The target is 6,7-dimethyl-8-ribityllumazine synthase.

Its sequence is: MEFKFNKDGSRDFLSKKKIAIIVGYFYQDICDNLLLASQETLTKYGIKANNINVFYAPGAFEIPLLAKKLASQQINGKNLYNGIVALGAVINGETPHFKFICNECARGVSNVSYQYEIPTTFGVITTNNMEQTIARAGGYKGNKGEEATMAMIIMLYLMQQADTQFF

Our starting minibinder is: DVTYKVSDEELDLLKKIANAKSVDEWYKYMDQLMEAMGDSDNDLVTAFAYLATMLFLEKTVKDEEEVQKVMGYAYKNT

Predicted starting complex, target first:
């Protein structure tokens, strides 16, 4: 089965959406690459720059709490943010309890998406070394910031249309 | 412009994930989906997996701790 998703057809729908990007402090060059790719992807598909708010977290462990706070914000009984993208990097051997931190970050971010029904996607790179991390932040394996942002955009479309028996 | 292709195997597994009768079945079908995806980064299949998992949880799982484990597994591995 083939699905087309083009930037011209998305602009009217997405121009009204307000997006929060959460980005970690650690590994500044990596996180800058993730953030730039996320912002470029959003604007490429018609989300207006002044509807993109960026928030910084100390590290991956703190991202889920900030995501929950942002997802809970409302104006006039409607969610303030329509989508959330979580960006960061965790490298094994530089962070104590690597597996625990990675699992808790993914679990917390995914549960924000489930609890609030706001697409909240996980663009946190979890790797064993800096070379693998760079490869996923604009290197030869692509950019996790772009990928997580595209997944969030697609979820915005699916949740608008999909209700129950889509499958 | 991006075009996504979803294989018949991937679609079948996504339907099985959404309609799983237990958490054990859900893990089985999710693991098979990840194997069918291989190394490809198909953002549409990833989004479908999240949606299918949410549909499964709404129908089948009431224990909040189990919901959190299932959602976390889906996010970490896709």
């Amino acid at each position: 089965m083939e699905f087309k998703f083009n930037k011209d057809g998305s602009r009217d729908f997405l121009s009204k959406k307000k997006i929060a990007i959460i980005v970690g402090y650690f590994y500044q060059d990596i996180c800058d690459n993730l953030l730039l790719a996320s912002q470029e992807t959003l604007t490429k598909y018609g989300i207006k720059a002044n509807n993109i708010n960026v928030f910084y977290a100390p590290g991956a462990f703190e991202i889920p709490l900030l995501a929950k706070k942002l997802a809970s914000q409302q104006i006039n009984g409607k969610n303030l943010y329509n989508g959330i993208v979580a960006l960061g990097a965790v490298i094994n051997g530089e962070t104590p309890h690597f597996k625990f931190i990675c699992n808790e970050c993914a679990r917390g971010v995914s549960n924000v998406s489930y609890q609030y029904e706001i697409p909240t996607t996980f663009g946190v790179i979890t790797t064993n070394n800096m070379e693998q991390t760079i490869a996923r932040a604009g290197g030869y394996k692509g950019n996790k910031g772009e990928e997580a942002t595209m997944a969030m955009i697609i979820m915005l479309y699916l949740m608008q249309q999909a209700d129950t028996q889509f499958f | 412009d991006v075009t996504y292709k979803v294989s018949d195997e991937e679609l079948d597994l996504l339907k099985k994930i959404a309609n799983a009768k237990s958490v054990d079945e859900w893990y089985k079908y999710m693991d098979q989906l990840m194997e069918a995806m291989g190394d490809s980064d198909n953002d549409l299949v990833t989004a479908f997996a999240y949606l299918a998992t949410m549909l499964f949880l709404e129908k089948t799982v009431k224990d909040e701790e189990e919901v959190q484990k299932v959602m976390g597994y889906a996010y970490k591995n896709t």

Nothing here is measured in an experiment; the structures and the effects on binding are all computed predictions.

We begin with Y4M, in the binder's strand. If this replacement is made, the target is predicted to find the binder a looser partner. Tyr4 pairs its backbone with target Phe3 and rests against target Phe5 and Ile154. With methionine, the complex cannot be modelled reliably, so we can only infer that the flat ring supports the strand better than a flexible chain does. The starting design remains the parent, the best design so far and the one we build on.

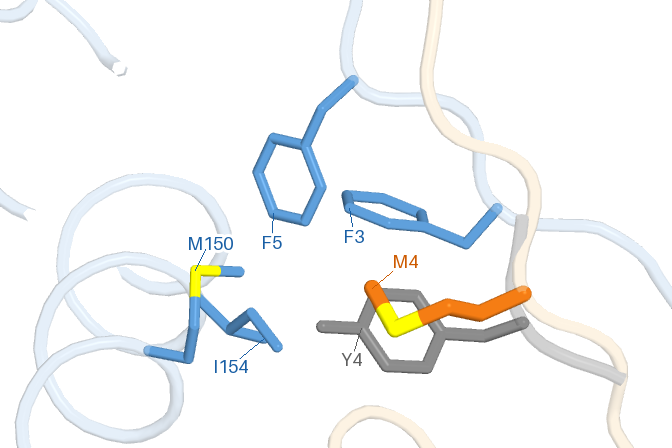
Y4M is shown beside target Phe3, Phe5 and Ile154, with the old side chain gray, the new one orange and the target's residues blue. In every panel, a dashed line is a polar contact in that particular model; the discussion ignores those that don't recur across predictions.

Round two brings L57F, in binder helix 3, and the variant behaves as a compromised binder in the prediction. Leu57 lies against target Tyr114, while the phenylalanine variant has no dependable placement. Two aromatic rings can stack well, but they need room, which may be lacking here. We keep the parent.

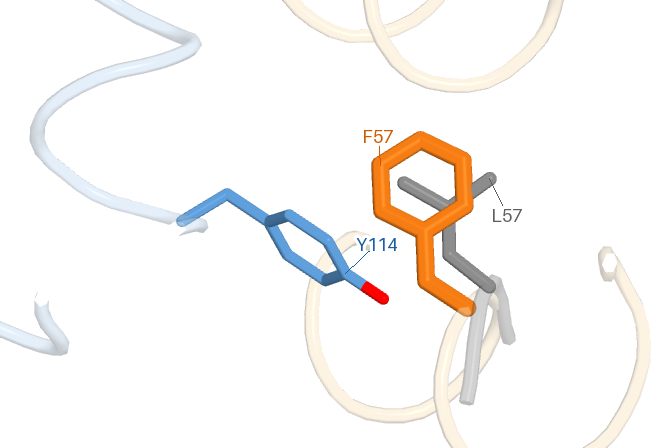
L57F is shown beside target Tyr114.

Next is K76L, in helix 4, whose predicted affinity rises far above the parent's. Lys76 touches target Asn103 and hydrogen-bonds to it. Leucine instead settles against target Cys102, Ala106 and Phe122. That patch is nonpolar, and covering it with a hydrophobic side chain is probably worth much more than a hydrogen bond that water could also supply. K76L is carried forward.

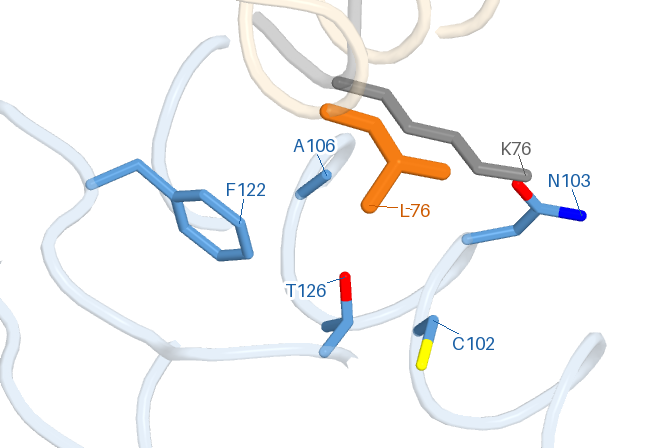
K76L is shown with target Cys102, Asn103, Ala106 and Phe122.

When E58K is introduced into helix 3, the modelled complex is about as tight as before. The backbone of Glu58 hydrogen-bonds to target Tyr114; lysine leans on that tyrosine and forms a salt bridge with target Glu117. The new attraction may only just repay the cost of drawing the charges away from water. Glu58 stays.

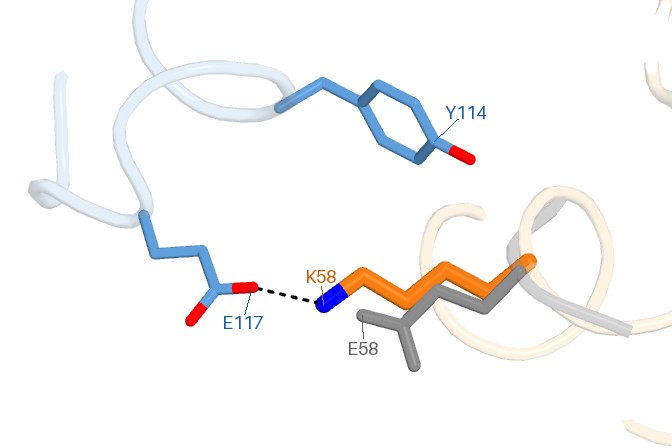
E58K is shown with target Tyr114 and Glu117.

If Y75L is engineered into helix 4, the target is expected to find the binder a far looser partner. Look at what Tyr75 does. Its ring meets target Val109, Ser110 and the strand from Thr120 to Phe122, and it hydrogen-bonds to target Ser113 and the Thr120 backbone. The leucine variant gives no trustworthy structure, but a shorter side chain with no hydroxyl presumably cannot do both jobs. We keep the tyrosine.

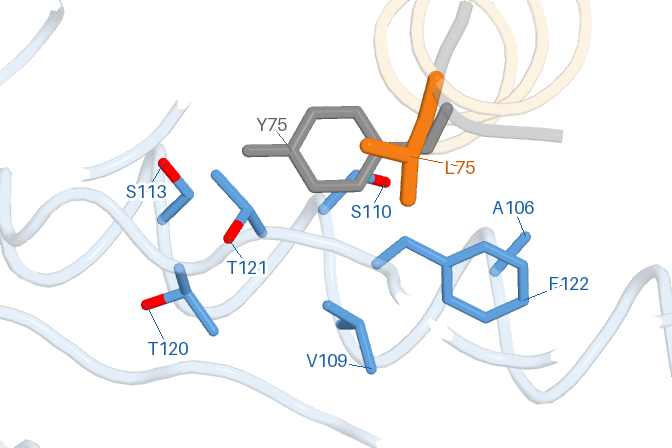
Y75L is shown among target Val109, Ser110, Ser113, Thr120 and Phe122.

In round six, variant D43P behaves as an improved binder in the calculation. Asp43, near the start of helix 3, sits against target Glu147 and Met150, whereas proline contacts target Met150, Ala151 and Ile154. Proline is often comfortable in a helix's first turn, and here it probably helps both by covering nonpolar surface and by taking a negative charge away from a glutamate. This variant becomes the parent.

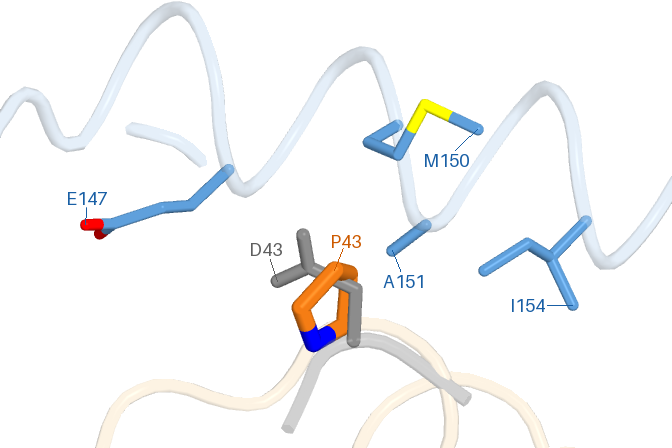
D43P is shown with target Glu147, Met150, Ala151 and Ile154.

Now come two replacements together, D41N in a loop and F48M in helix 3. The variant's computed affinity rises above the parent's. Asp41 holds a negative charge close to target Glu147; neutral asparagine keeps that contact and hydrogen-bonds to the backbone of target Lys141. Met48 retains the phenylalanine's contacts with target Met1, Phe166 and Phe167, but loses Leu158. Relief of repulsion is a plausible explanation, though we cannot credit either replacement alone. Both go forward.

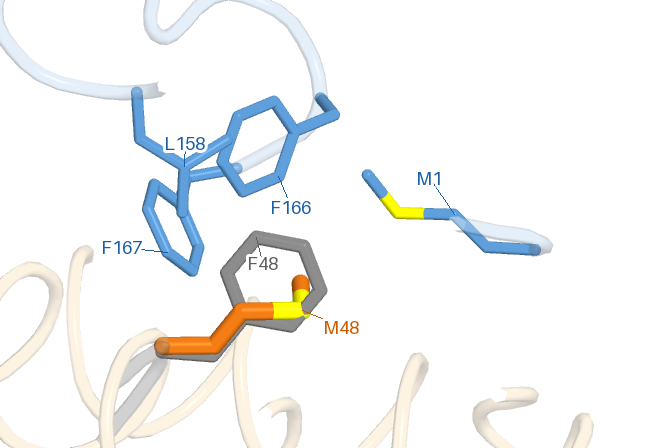
F48M is shown with target Met1, Leu158, Phe166 and Phe167.

When Q68E is introduced into helix 4, predicted binding is essentially no different. Glutamine and glutamate have nearly the same shape, and both touch target Asn111, so the added charge seems to matter little. The parent stands.

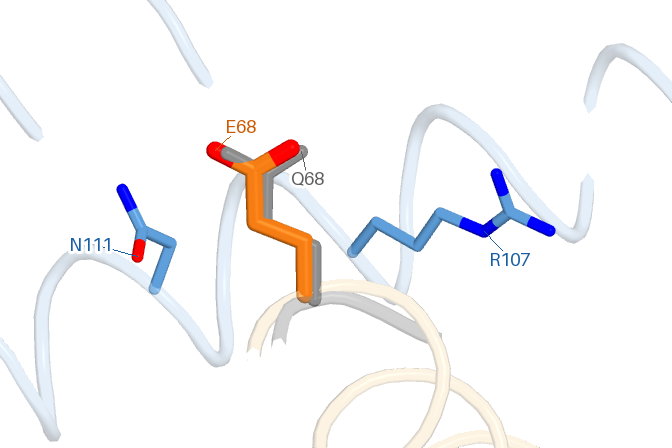
Q68E is shown near target Arg107 and Asn111.

If we put Y75K into helix 4, the prediction is that the target finds a much looser partner. Lysine still reaches target Val109, Ser110 and Phe122, and even keeps the hydrogen bond to the Thr120 backbone. But it loses the tyrosine's packing against Thr120 and its bond to target Ser113. Taken with the leucine result, this suggests that the site needs a broad ring and a polar tip together. Tyr75 stays.

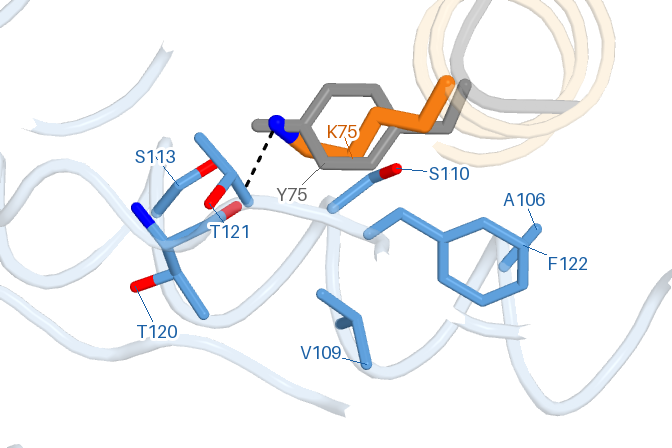
Y75K is shown among target Val109, Ser110, Ser113, Thr120 and Phe122.

In round ten, variant L51I, in helix 3, is modelled as equivalent to the parent. Leu51 lies against target Leu158, Met159 and Phe167. Isoleucine keeps these and adds target Met155, while binder Met54 loses touch with target Ser113. Either isomer appears to suit this greasy surface, and we retain leucine.

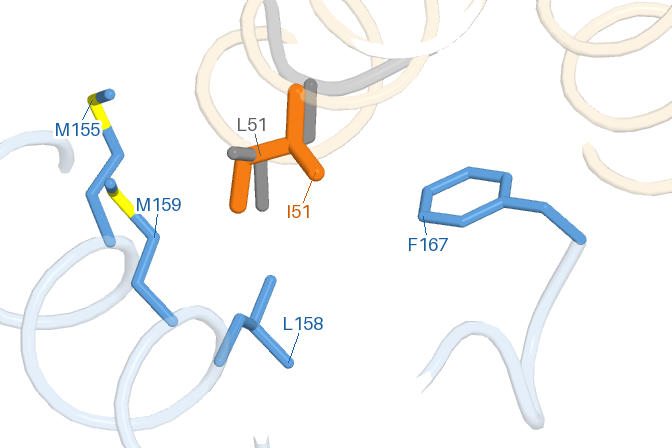
L51I is shown with target Met155, Leu158, Met159 and Phe167.

The next round pairs D1E, at the binder's tip, with T3E, in its strand. Predicted affinity stays about level with the parent's. Asp1 hydrogen-bonds to the backbone of target Lys7, whereas Glu1 only grazes target Phe5 and Asn6. Thr3 touches target Glu2; Glu3 brings a like charge near it, but also contacts target Lys4. These effects may be small, or they may cancel. Neither replacement is kept.

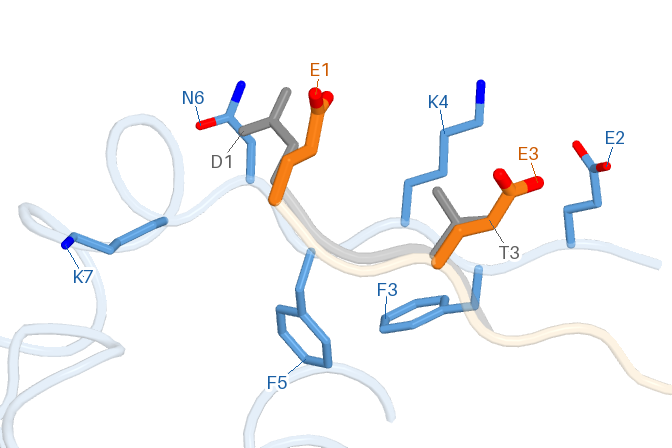
D1E and T3E are shown along the target segment from Glu2 to Lys7.

When L57A is introduced into helix 3, the complex is predicted to be tighter. Alanine touches target Tyr114 just as leucine does, so the contacts alone do not explain the gain. But recall that phenylalanine fares worse than leucine here. The trend follows size, suggesting that a small side chain lets the helix sit more comfortably against that tyrosine. Ala57 joins the parent.

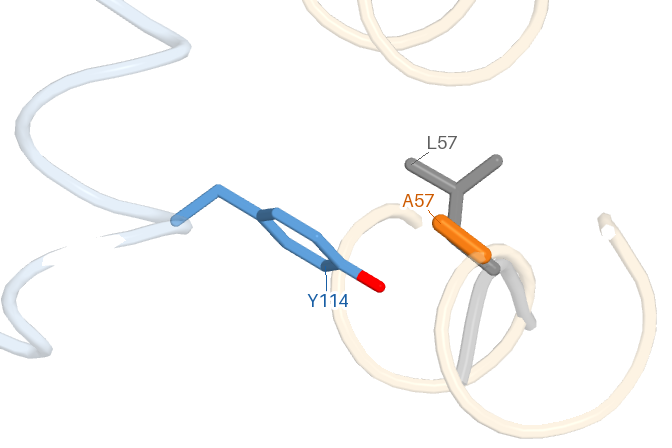
L57A is shown beside target Tyr114.

If K15R is built into helix 1, the target is expected to find a practically unchanged partner. Lysine and arginine both rest on target Phe167, and arginine adds a hydrogen bond to the backbone of target Phe166. At the very end of the target's chain, such a bond may be too exposed to count for much. We keep Lys15.

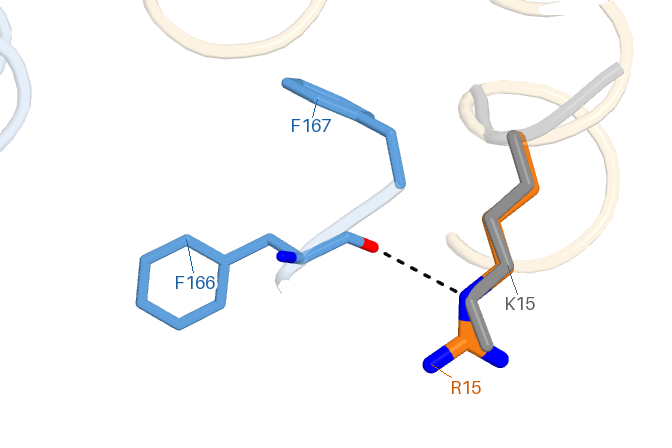
K15R is shown with target Phe166 and Phe167.

Variant A47E, in helix 3, behaves as a severely compromised binder in the model. Ala47 fits against target Ala151 and Ile154. Glutamate touches these and target Met155 too, but that puts a larger, charged group on a nonpolar surface. Meanwhile binder Asp1, Val2 and Tyr4 lose contacts, so the likely costs are a buried charge and a disturbed fit. Alanine stays.

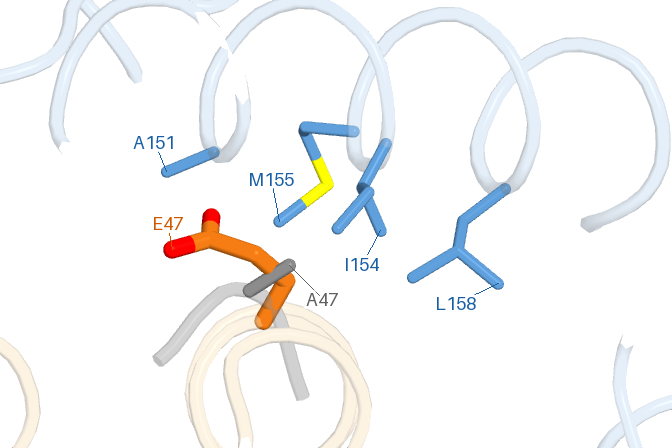
A47E is shown with target Ala151, Ile154, Met155 and Leu158.

With V67I, in helix 4, computed affinity remains roughly level with the parent's. Both side chains contact target Tyr114, and the extra carbon finds no new partner. Binder Asp1 and Leu51 lose contacts, with no evident net cost. The parent is unchanged.

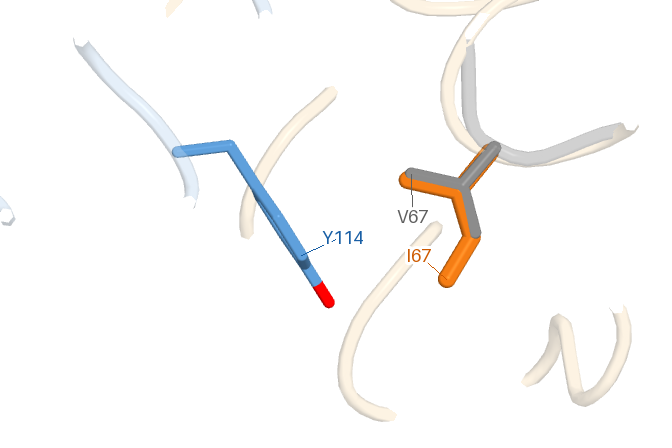
V67I is shown beside target Tyr114.

When G72D is introduced into the same helix, the modelled complex is far weaker. The backbone of Gly72 hydrogen-bonds to target Ser110. Aspartate loses that bond and meets target Arg107 instead. Binder Tyr75 also loses its packing against target Thr120, and binder Glu58 its bond to target Tyr114. Glycine probably permits a close approach that aspartate obstructs, even with an opposite charge nearby. We keep Gly72.

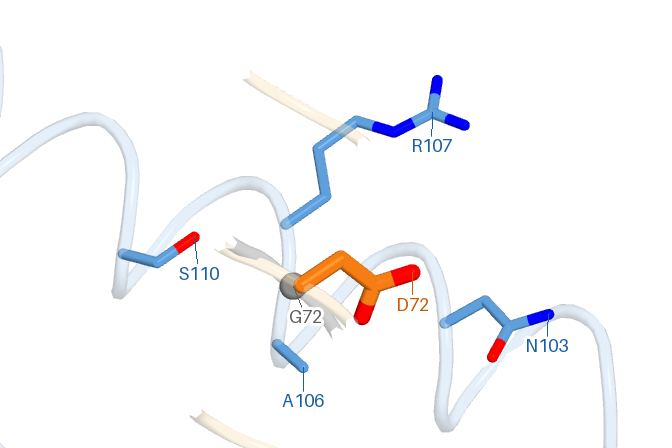
G72D is shown with target Asn103, Ala106, Arg107 and Ser110.

If L51I is made again, now in the parent carrying Ala57, the target is predicted to find much the same partner. Here Leu51 touches target Leu158 and Met159, and isoleucine extends that to Met155 and Phe167. Once more, reaching additional neighbors brings no clear benefit, and leucine stays.

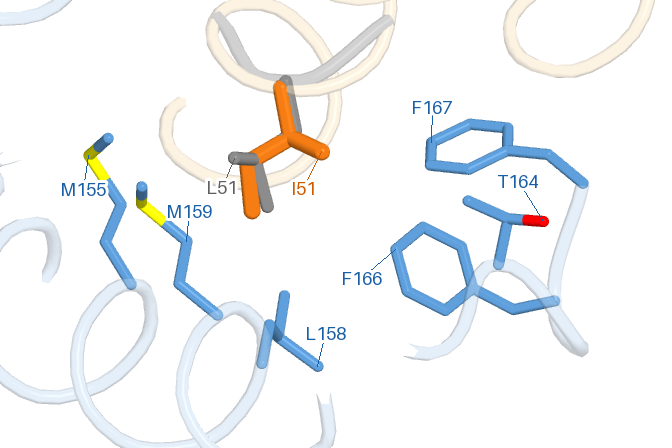
L51I is shown with target Met155, Leu158, Met159, Thr164, Phe166 and Phe167.

Variant M48V, in helix 3, behaves as the parent's equal in the prediction. Valine keeps methionine's contacts with target Met1 and Phe167 but gives up Phe166, which suggests that this position tolerates a smaller hydrophobic side chain. We retain Met48.

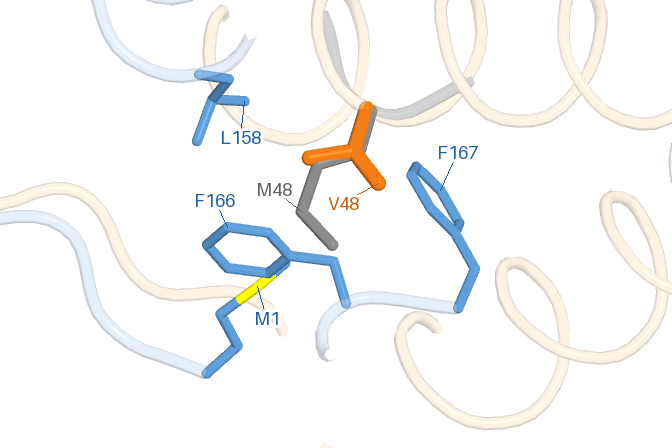
M48V is shown with target Met1, Leu158, Phe166 and Phe167.

So the best design of the series carries D41N, D43P, F48M, L57A and K76L. Its interface is modelled with confidence, and it is predicted to bind far better than the starting design.

Its sequence is: DVTYKVSDEELDLLKKIANAKSVDEWYKYMDQLMEAMGDSNNPLVTAMAYLATMLFAEKTVKDEEEVQKVMGYAYLNT

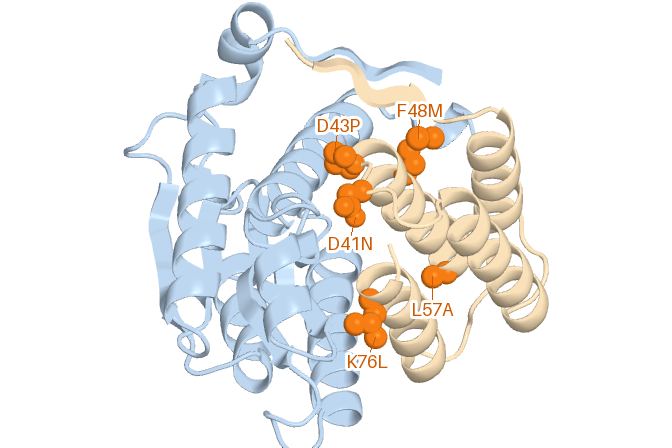
The whole final complex is shown with the target pale blue, the binder pale orange and the side chains that differ from the start as orange spheres.

What, then, does this target want from a binder? The largest predicted effects cluster in binder helix 4. There the predictions favor tyrosine at 75, with its ring and its hydrogen bonds, a hydrophobic leucine at 76 against target Cys102, Ala106 and Phe122, and glycine at 72, close to target Ser110. In the binder's strand, which pairs with the target's first residues, they favor aromatic Tyr4 over methionine.

Along binder helix 3, they favor compact nonpolar residues: Pro43 and Ala47 facing target Ala151 and Ile154, and Ala57 beside target Tyr114. Binder positions 48, 51 and 67 each accept more than one hydrophobic shape. Neutral Asn41, near target Glu147, is favored in combination with Met48.

The predictions argue against acidic side chains at binder positions 43, 47 and 72, against bulk at 57, and against trading Tyr75 for leucine or lysine. And they give little reward for an extra salt bridge or hydrogen bond at 58 or 15, so they point us first toward a close fit on the target's nonpolar patches.